Side-chain swaps in a nanobody designed against a bacterial WGR domain-containing protein

The target is a bacterial WGR domain-containing protein, and the sequence used here may be a single domain of it. The site consists mainly of β-strands bearing both hydrophobic and charged side chains, together with the end of a helix and the adjoining loop.

Target sequence: MARVHVIDSVFKEYPSKWKLCFQWCLYDYENGKSDKGFRFIWKTPEGKLQAARGQARIPDIDAIHELTEQAKKAGWAYKGDEKTI

Starting nanobody: QVQLVESGGGLVQAGGSLRLSCAASGIDVSDYNMAWYRQDPGKQRALVARIMLFNIIYYDDSVKGRFTISRDNAKNTVHLQMNSLKPEDTAVYYCNASDVDELPSYWGQGTQVTVSS

The predicted pose of the binder on its target:
Amino acid sequence: MARVHVIDSVFKEYPSKWKLCFQWCLYDYENGKSDKGFRFIWKTPEGKLQAARGQARIPDIDAIHELTEQAKKAGWAYKGDEKTI
Amino acid sequence: QVQLVESGGGLVQAGGSLRLSCAASGIDVSDYNMAWYRQDPGKQRALVARIMLFNIIYYDDSVKGRFTISRDNAKNTVHLQMNSLKPEDTAVYYCNASDVDELPSYWGQGTQVTVSS
Repeated sequence: MARVHVIDSVFKEYPSKWKLCFQWCLYDYENGKSDKGFRFIWKTPEGKLQAARGQARIPDIDAIHELTEQAKKAGWAYKGDEKTI
Repeated sequence: QVQLVESGGGLVQAGGSLRLSCAASGIDVSDYNMAWYRQDPGKQRALVARIMLFNIIYYDDSVKGRFTISRDNAKNTVHLQMNSLKPEDTAVYYCNASDVDELPSYWGQGTQVTVSS
């Protein structure tokens, strides 16, 4: 299991008050290794991150483009190792 | 109550240097993503430099090698060392603190930097 630390986050709020978040994260593994990566995750109207078992279903492709453009403007620049997840 | 207060702006000749400071109260700068933005008249604020959690640092390409952002946790301040200043660097500079979990972010009132030819 990895402990996940959020470095930075951008989001889009929907009329339902759910937020689709795109997050830059630091993954701390129990074996002492760590890695950085990006994820999409939902935040409930109450401000809680949705449990990891509920994979983020994204309702439109434009949301992905909007959030990735916000991330670029916020200075997110990282290229992680393939297949270390 | 969170407050960010910028200082160190002013008028300087091209090629000169300025050191901007952002004094924070009500938050601990070590817990926040801290940034300097600039604003030109009629434009939206643009990111210049950001020092994020885990000491991850970003610079806009136009300032790389000339500007250095730093964090002093003991004094609860963030600095922007601005070297080799150009007239194009003239703008109002704002300190920003953002929490990854919350909106809104916090902004200072801004400090004017003017670089003459």

Residues are numbered sequentially along each chain, not by an antibody convention. All structures and binding effects are computed, and experiments would be needed to confirm them.

In the starting complex, the binder's CDR2 residues Met52, Phe54 and Ile56 gather around target Ile7, while binder Leu47, Arg50 and Tyr58 meet target Ala74 and Gly75. Asn33 in CDR1 hydrogen-bonds to target Ile7 and Asp8, and CDR3 reaches target Val6, Asp8 and Lys43. Each mutant is made from, and compared with, the best design so far, called the incumbent.

The mutant Y32N, F54Y, D101Y ranks about level with the starting design, which remains the incumbent. Binder Tyr54 rests against target His5, Ile7 and Leu26, as the phenylalanine does. Tyr101 keeps the backbone hydrogen bond to target Lys43 and adds packing on target Val6, while position 32 makes no lasting contact in either form. The added packing brings no evident net benefit in this combination.

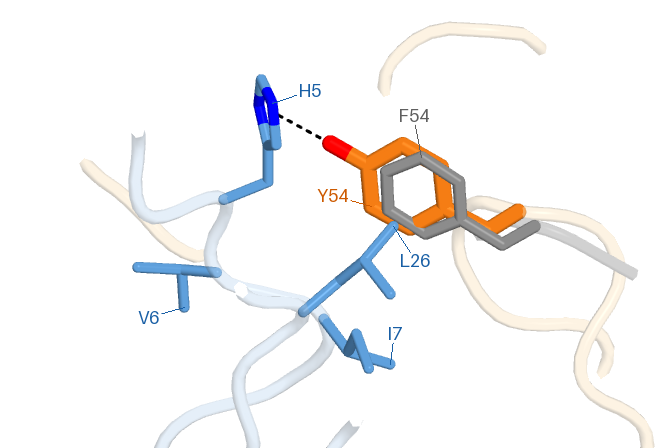
The F54Y swap beside target His5, Val6, Ile7 and Leu26, with the old side chain in gray, the new one in orange and target residues in blue. The close-ups each come from a single predicted structure, whose polar contacts are dashed; the discussion ignores those that don't recur across predictions.

With L53Y, Y58Q and L103I, computed binding goes down, and the swaps are dropped. In the incumbent, Leu53 grazes target Val6 and Ile7, Tyr58 lies against target Gly75, and Leu103 has no stable contact. The mutant cannot be placed reliably on the target. Losing a flat ring over the glycine or adding bulk at position 53 could each be responsible.

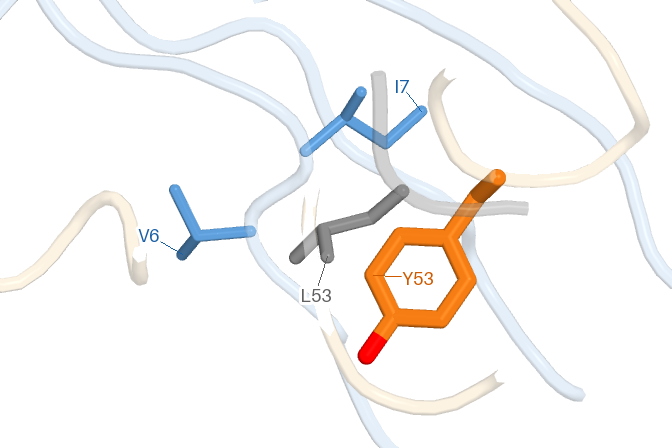
The L53Y swap, shown with target Val6 and Ile7.

V100P alone leaves predicted binding essentially unchanged and is not kept. The binder's valine packs against target Val6 and Asp8. Proline retains the Val6 contact and exchanges the other for a hydrogen bond between its backbone and that of target Ser9, apparently an even trade.

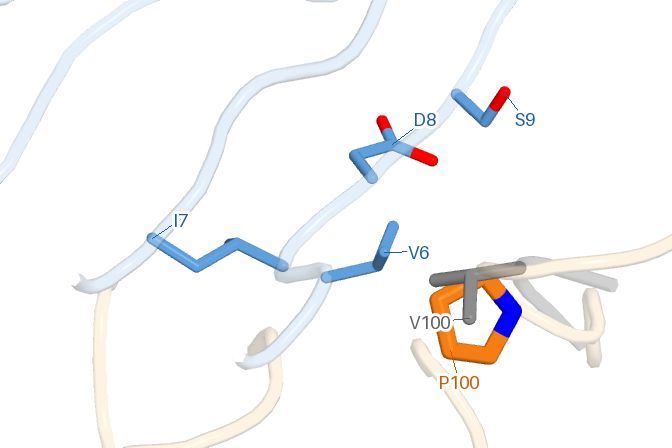
The V100P swap next to target Val6, Ile7, Asp8 and Ser9.

Combining I56V, V100P and P104D gives a predicted gain, and this mutant becomes the incumbent. The smaller Val56 preserves the isoleucine's contacts with target Ile7, Trp24 and Lys36. Pro100 now lies along the target strand from Val6 to Ser9, with a backbone hydrogen bond to Ser9, and binder Met52 picks up target Asp8. Position 104 has no steady partner before or after. A closer fit along the strand may explain the gain, but since V100P alone is neutral, at least one companion swap seems to contribute.

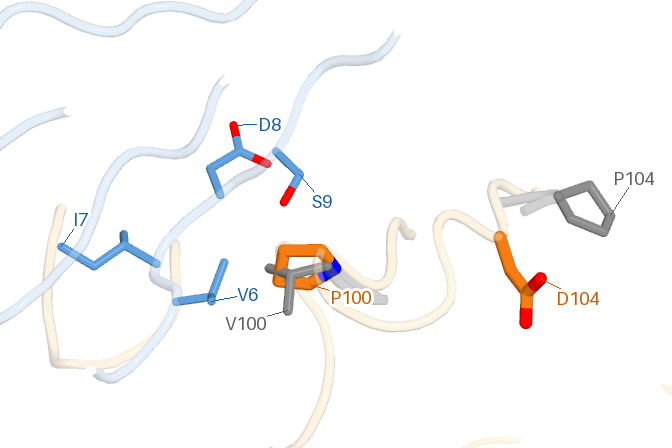
The V100P and P104D swaps, with target Val6, Ile7, Asp8 and Ser9.

The mutant L53F, D101P, L103F is far less likely to bind, by the model, and is set aside. It alters the light touch of Leu53 on target Val6 and Ile7, the residue whose backbone bonds to target Lys43, and Leu103, which in this incumbent rests on target Phe11. No dependable complex emerges. The larger rings may crowd the interface, or a second consecutive proline may distort CDR3.

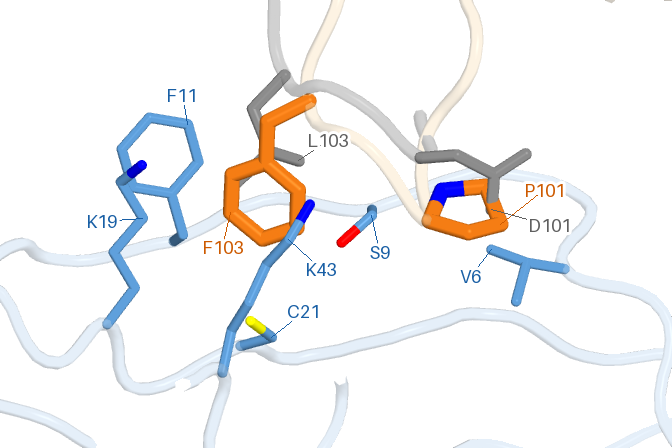
The L103F and D101P swaps among target Val6, Ser9, Phe11, Lys19, Cys21 and Lys43.

L53F, P100V and E102L together produce a large predicted loss, so the incumbent stands. Restoring valine removes the proline that follows target Val6 through Ser9, whereas the replaced Glu102 only brushes target Lys43. The mutant's placement is too uncertain to assign new contacts. It shares L53F with the previous mutant, which casts suspicion on that swap without isolating it.

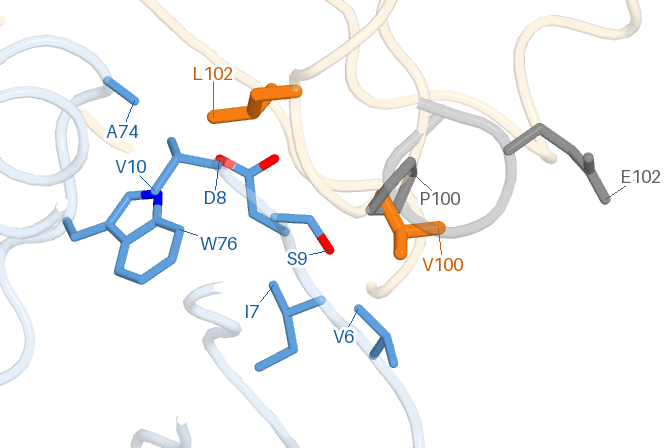
The P100V and E102L swaps overlaid on the incumbent's pose, with target Val6 through Val10, Ala74 and Trp76.

The single swap F54S is predicted to be very harmful and is rejected. Binder Phe54 covers a patch formed by target His5, Ile7 and Leu26, and with serine there the model finds no convincing binding arrangement. A short polar side chain probably cannot bury this largely hydrophobic surface, which suggests that the ring serves as an anchor.

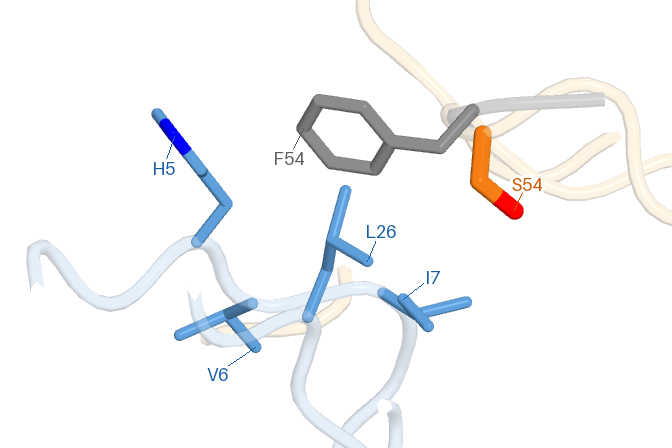
The F54S swap overlaid on the incumbent's pose, near target His5, Val6, Ile7 and Leu26.

A mutant carrying L53F, F54Y and D101E ranks far lower and is discarded. Its position on the target is unresolved, so the fate of the ring contacts at 54 and the backbone bond to target Lys43 is unknown. Tyrosine at 54 is tolerated in the first mutant, and glutamate preserves the charge at 101. By inference, phenylalanine at 53, beside target Val6 and Ile7, is the likeliest cause.

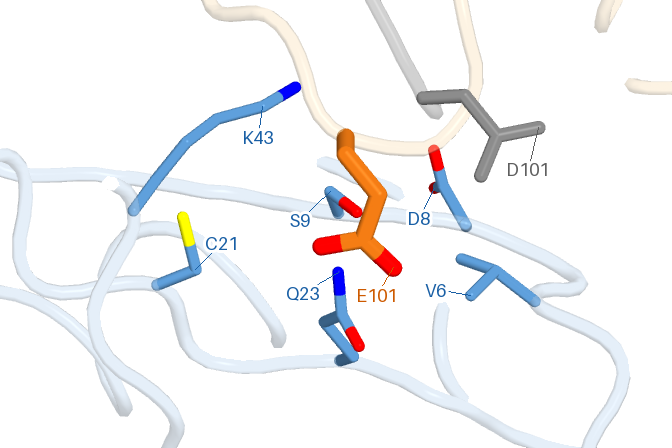
The D101E swap overlaid on the incumbent's pose, with target Val6, Asp8, Ser9, Cys21, Gln23 and Lys43.

E102T is predicted to be harmless, though it offers no advantage and is not adopted. Both glutamate and threonine make only glancing contact with target Lys43. An acid near a lysine might suggest a salt bridge, but the negative charge appears to contribute little here.

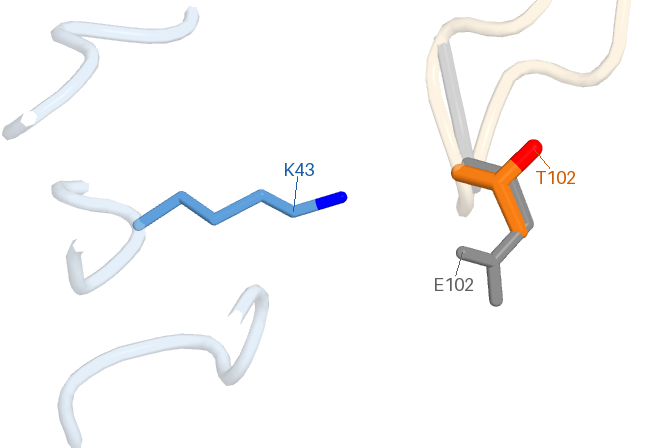
The E102T swap beside target Lys43.

With F54D, computed binding goes down sharply, and the incumbent keeps its phenylalanine. The swap removes the ring from target His5, Ile7 and Leu26, and no reliable pose remains. Aspartate offers little nonpolar surface, and its charge is costly to bury. Like the serine result, this points to a need for a large ring at this position.

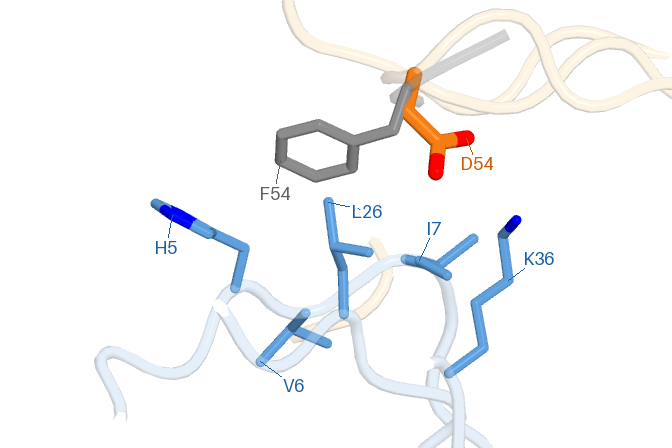
The F54D swap overlaid on the incumbent's pose, with target His5, Val6, Ile7, Leu26 and Lys36.

M52V brings a large predicted loss and is not carried forward. Binder Met52 stretches across target Ile7, Asp8 and Trp24, whereas the valine mutant has no well-defined position on the target. Methionine is long and flexible enough to mould itself against an indole ring and its neighbours. Valine is also hydrophobic, but its short, branched shape probably lacks the reach.

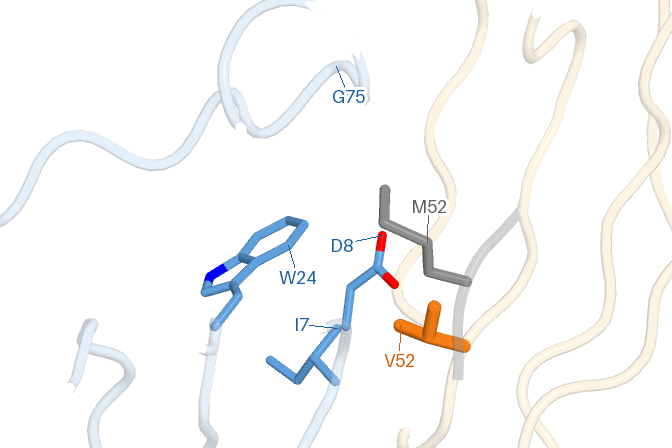
The M52V swap, shown with target Ile7, Asp8, Trp24 and Gly75.

The P100T mutant ranks lower, so proline stays. Threonine holds on to target Val6 but gives up the packing against Ile7, Asp8 and Ser9, along with the backbone hydrogen bond to Ser9. Proline's ring restricts the backbone, and in this incumbent it may hold CDR3 in a shape that follows the target strand.

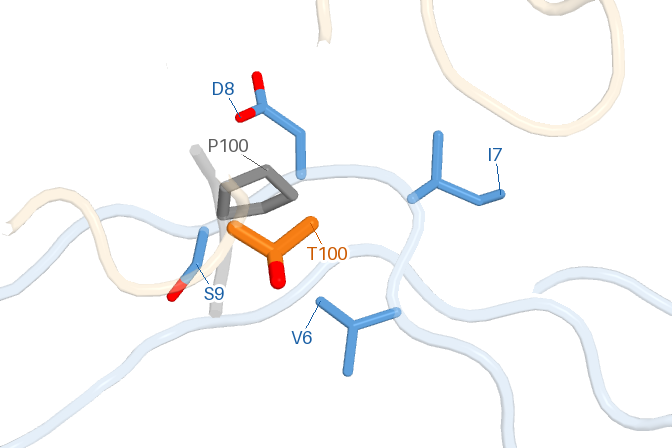
The P100T swap alongside target Val6, Ile7, Asp8 and Ser9.

Introducing V56D, P100K and D101L makes the nanobody much less likely to bind, by the model, and none of the swaps is retained. New contacts cannot be assigned with confidence. Aspartate puts a charge where Val56 meets target Ile7, Trp24 and Lys36, and lysine replaces the proline lying along the strand. Either could be costly, and an effect of leucine at 101, near target Lys43, cannot be excluded.

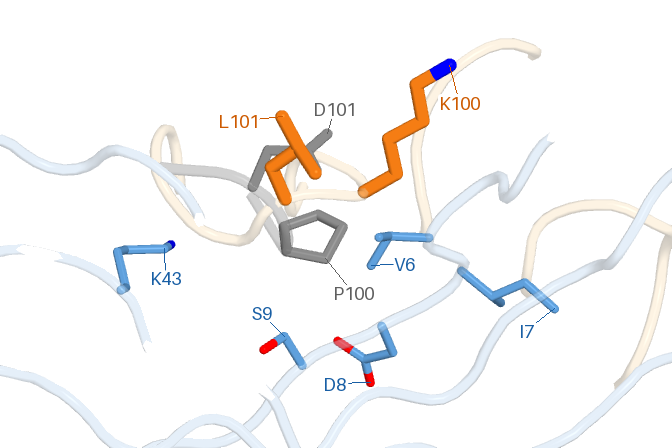
The P100K and D101L swaps, with target Val6 through Ser9 and Lys43.

The combination S98I, D101R, L103M is predicted to be harmful and leaves the incumbent in place. Ile98 loses the serine's faint contact with target Asp8, Arg101 keeps the backbone bond to target Lys43, and Met103 touches target Ser9 as well as Phe11. These contacts do not explain the loss, although placing arginine near a target lysine could be electrostatically unfavorable.

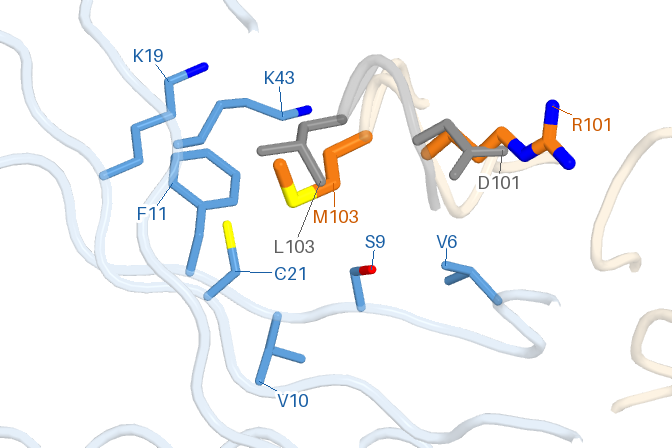
The L103M and D101R swaps, with target residues including Val6, Ser9, Phe11 and Lys43.

With N33A, F54Y and D101Y, computed binding goes up, and the mutant takes over as incumbent. Ala33 gives up the asparagine's hydrogen bonds to target Asp8 and the Ile7 backbone, and only skims Asp8. Binder Leu53 now packs against target Ile7 and forms a main-chain hydrogen bond with it. Tyr54 keeps the packing on target His5 and Leu26, loses that on Ile7, and gains a hydrogen bond to His5. Tyr101 lies against target Val6 and bonds to its backbone while preserving the link to target Lys43.

Both tyrosines also occur in the neutral first mutant, so it is plausible that the small alanine lets CDR2 settle against the target strand. The two mutants differ elsewhere too, however, and no single swap can take the credit.

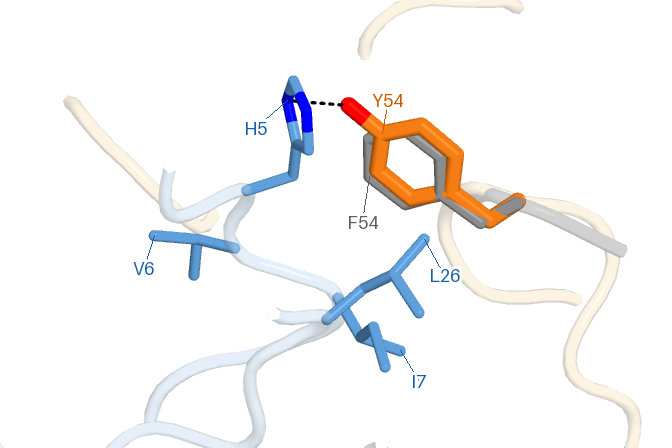
The F54Y swap, shown with target His5, Val6, Ile7 and Leu26.

Y32N on its own is predicted to be helpful, and this mutant becomes the incumbent. Neither tyrosine nor asparagine at this CDR1 position makes a persistent contact with the target, so the contacts offer no explanation. An indirect effect on loop shape is possible.

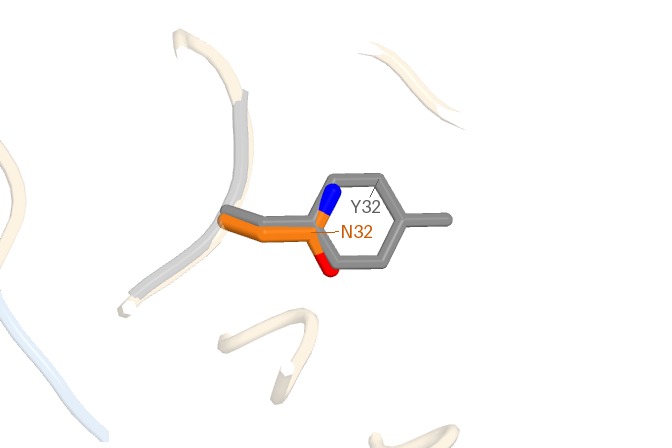
The Y32N swap, with no target residue near enough to be drawn.

The mutant R50K, L53F, Y54S ranks far lower and is not kept. In the incumbent, Arg50 rests on target Ala74 and bonds to its backbone, Leu53 pairs with target Ile7, and Tyr54 engages target His5 and Leu26. The mutant yields no trustworthy pose. Serine at 54 is very damaging by itself in an earlier design and may be sufficient here, so the effect of lysine at 50 remains unknown.

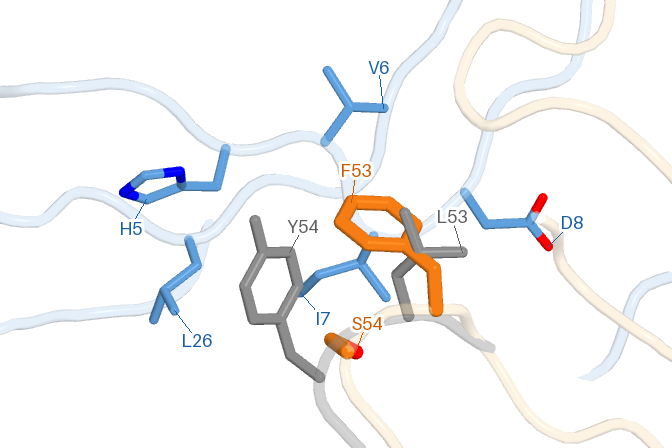
The Y54S and L53F swaps overlaid on the incumbent's pose, with target His5 through Asp8 and Leu26.

The best design overall carries Y32N, N33A, F54Y, I56V, V100P, D101Y and P104D. It ranks far higher than the starting nanobody in predicted binding, and its interface is modelled with moderate confidence.

Final nanobody: QVQLVESGGGLVQAGGSLRLSCAASGIDVSDNAMAWYRQDPGKQRALVARIMLYNVIYYDDSVKGRFTISRDNAKNTVHLQMNSLKPEDTAVYYCNASDPYELDSYWGQGTQVTVSS

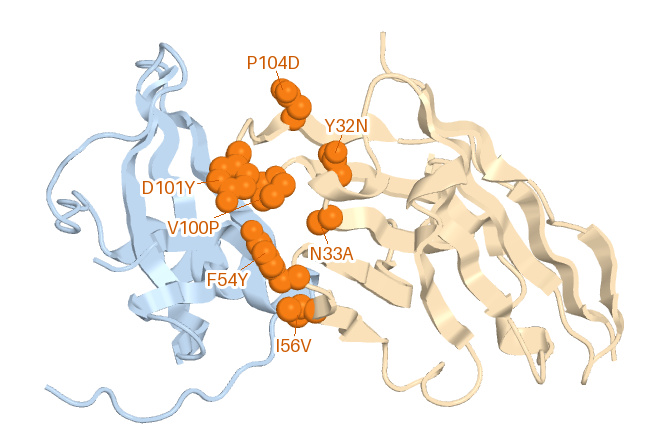
The whole final complex, with the target in pale blue, the binder in pale orange and the side chains that differ from the start as orange spheres.

The predictions favor a binder that grips the target strand from His5 to Ser9 with both CDR2 and CDR3, combining nonpolar packing with backbone hydrogen bonds. In CDR2, the clearest preferences are a long, flexible methionine at 52, reaching target Ile7 and Trp24, and an aromatic ring at 54 over target His5 and Leu26. Leucine at 53 and a branched hydrophobic residue at 56 complete the cover of target Ile7. Binder Leu47, Arg50 and Tyr58 maintain the contact with target Ala74 and Gly75, although none is tested alone.

In CDR3, the favored arrangement has proline at 100 against the strand, tyrosine at 101 engaging target Val6 and Lys43, and leucine at 103 on target Phe11, while position 102 accepts glutamate or threonine. In CDR1, asparagine is preferred to tyrosine at 32, and alanine at 33 is favored in company with the tyrosines at 54 and 101. The predictions argue directly against a small polar or acidic residue at 54, valine at 52 and threonine at 100. They also discourage an aromatic residue at 53, which accompanies a loss every time it appears, and more tentatively a charge at 56, although both warnings rest on combined swaps.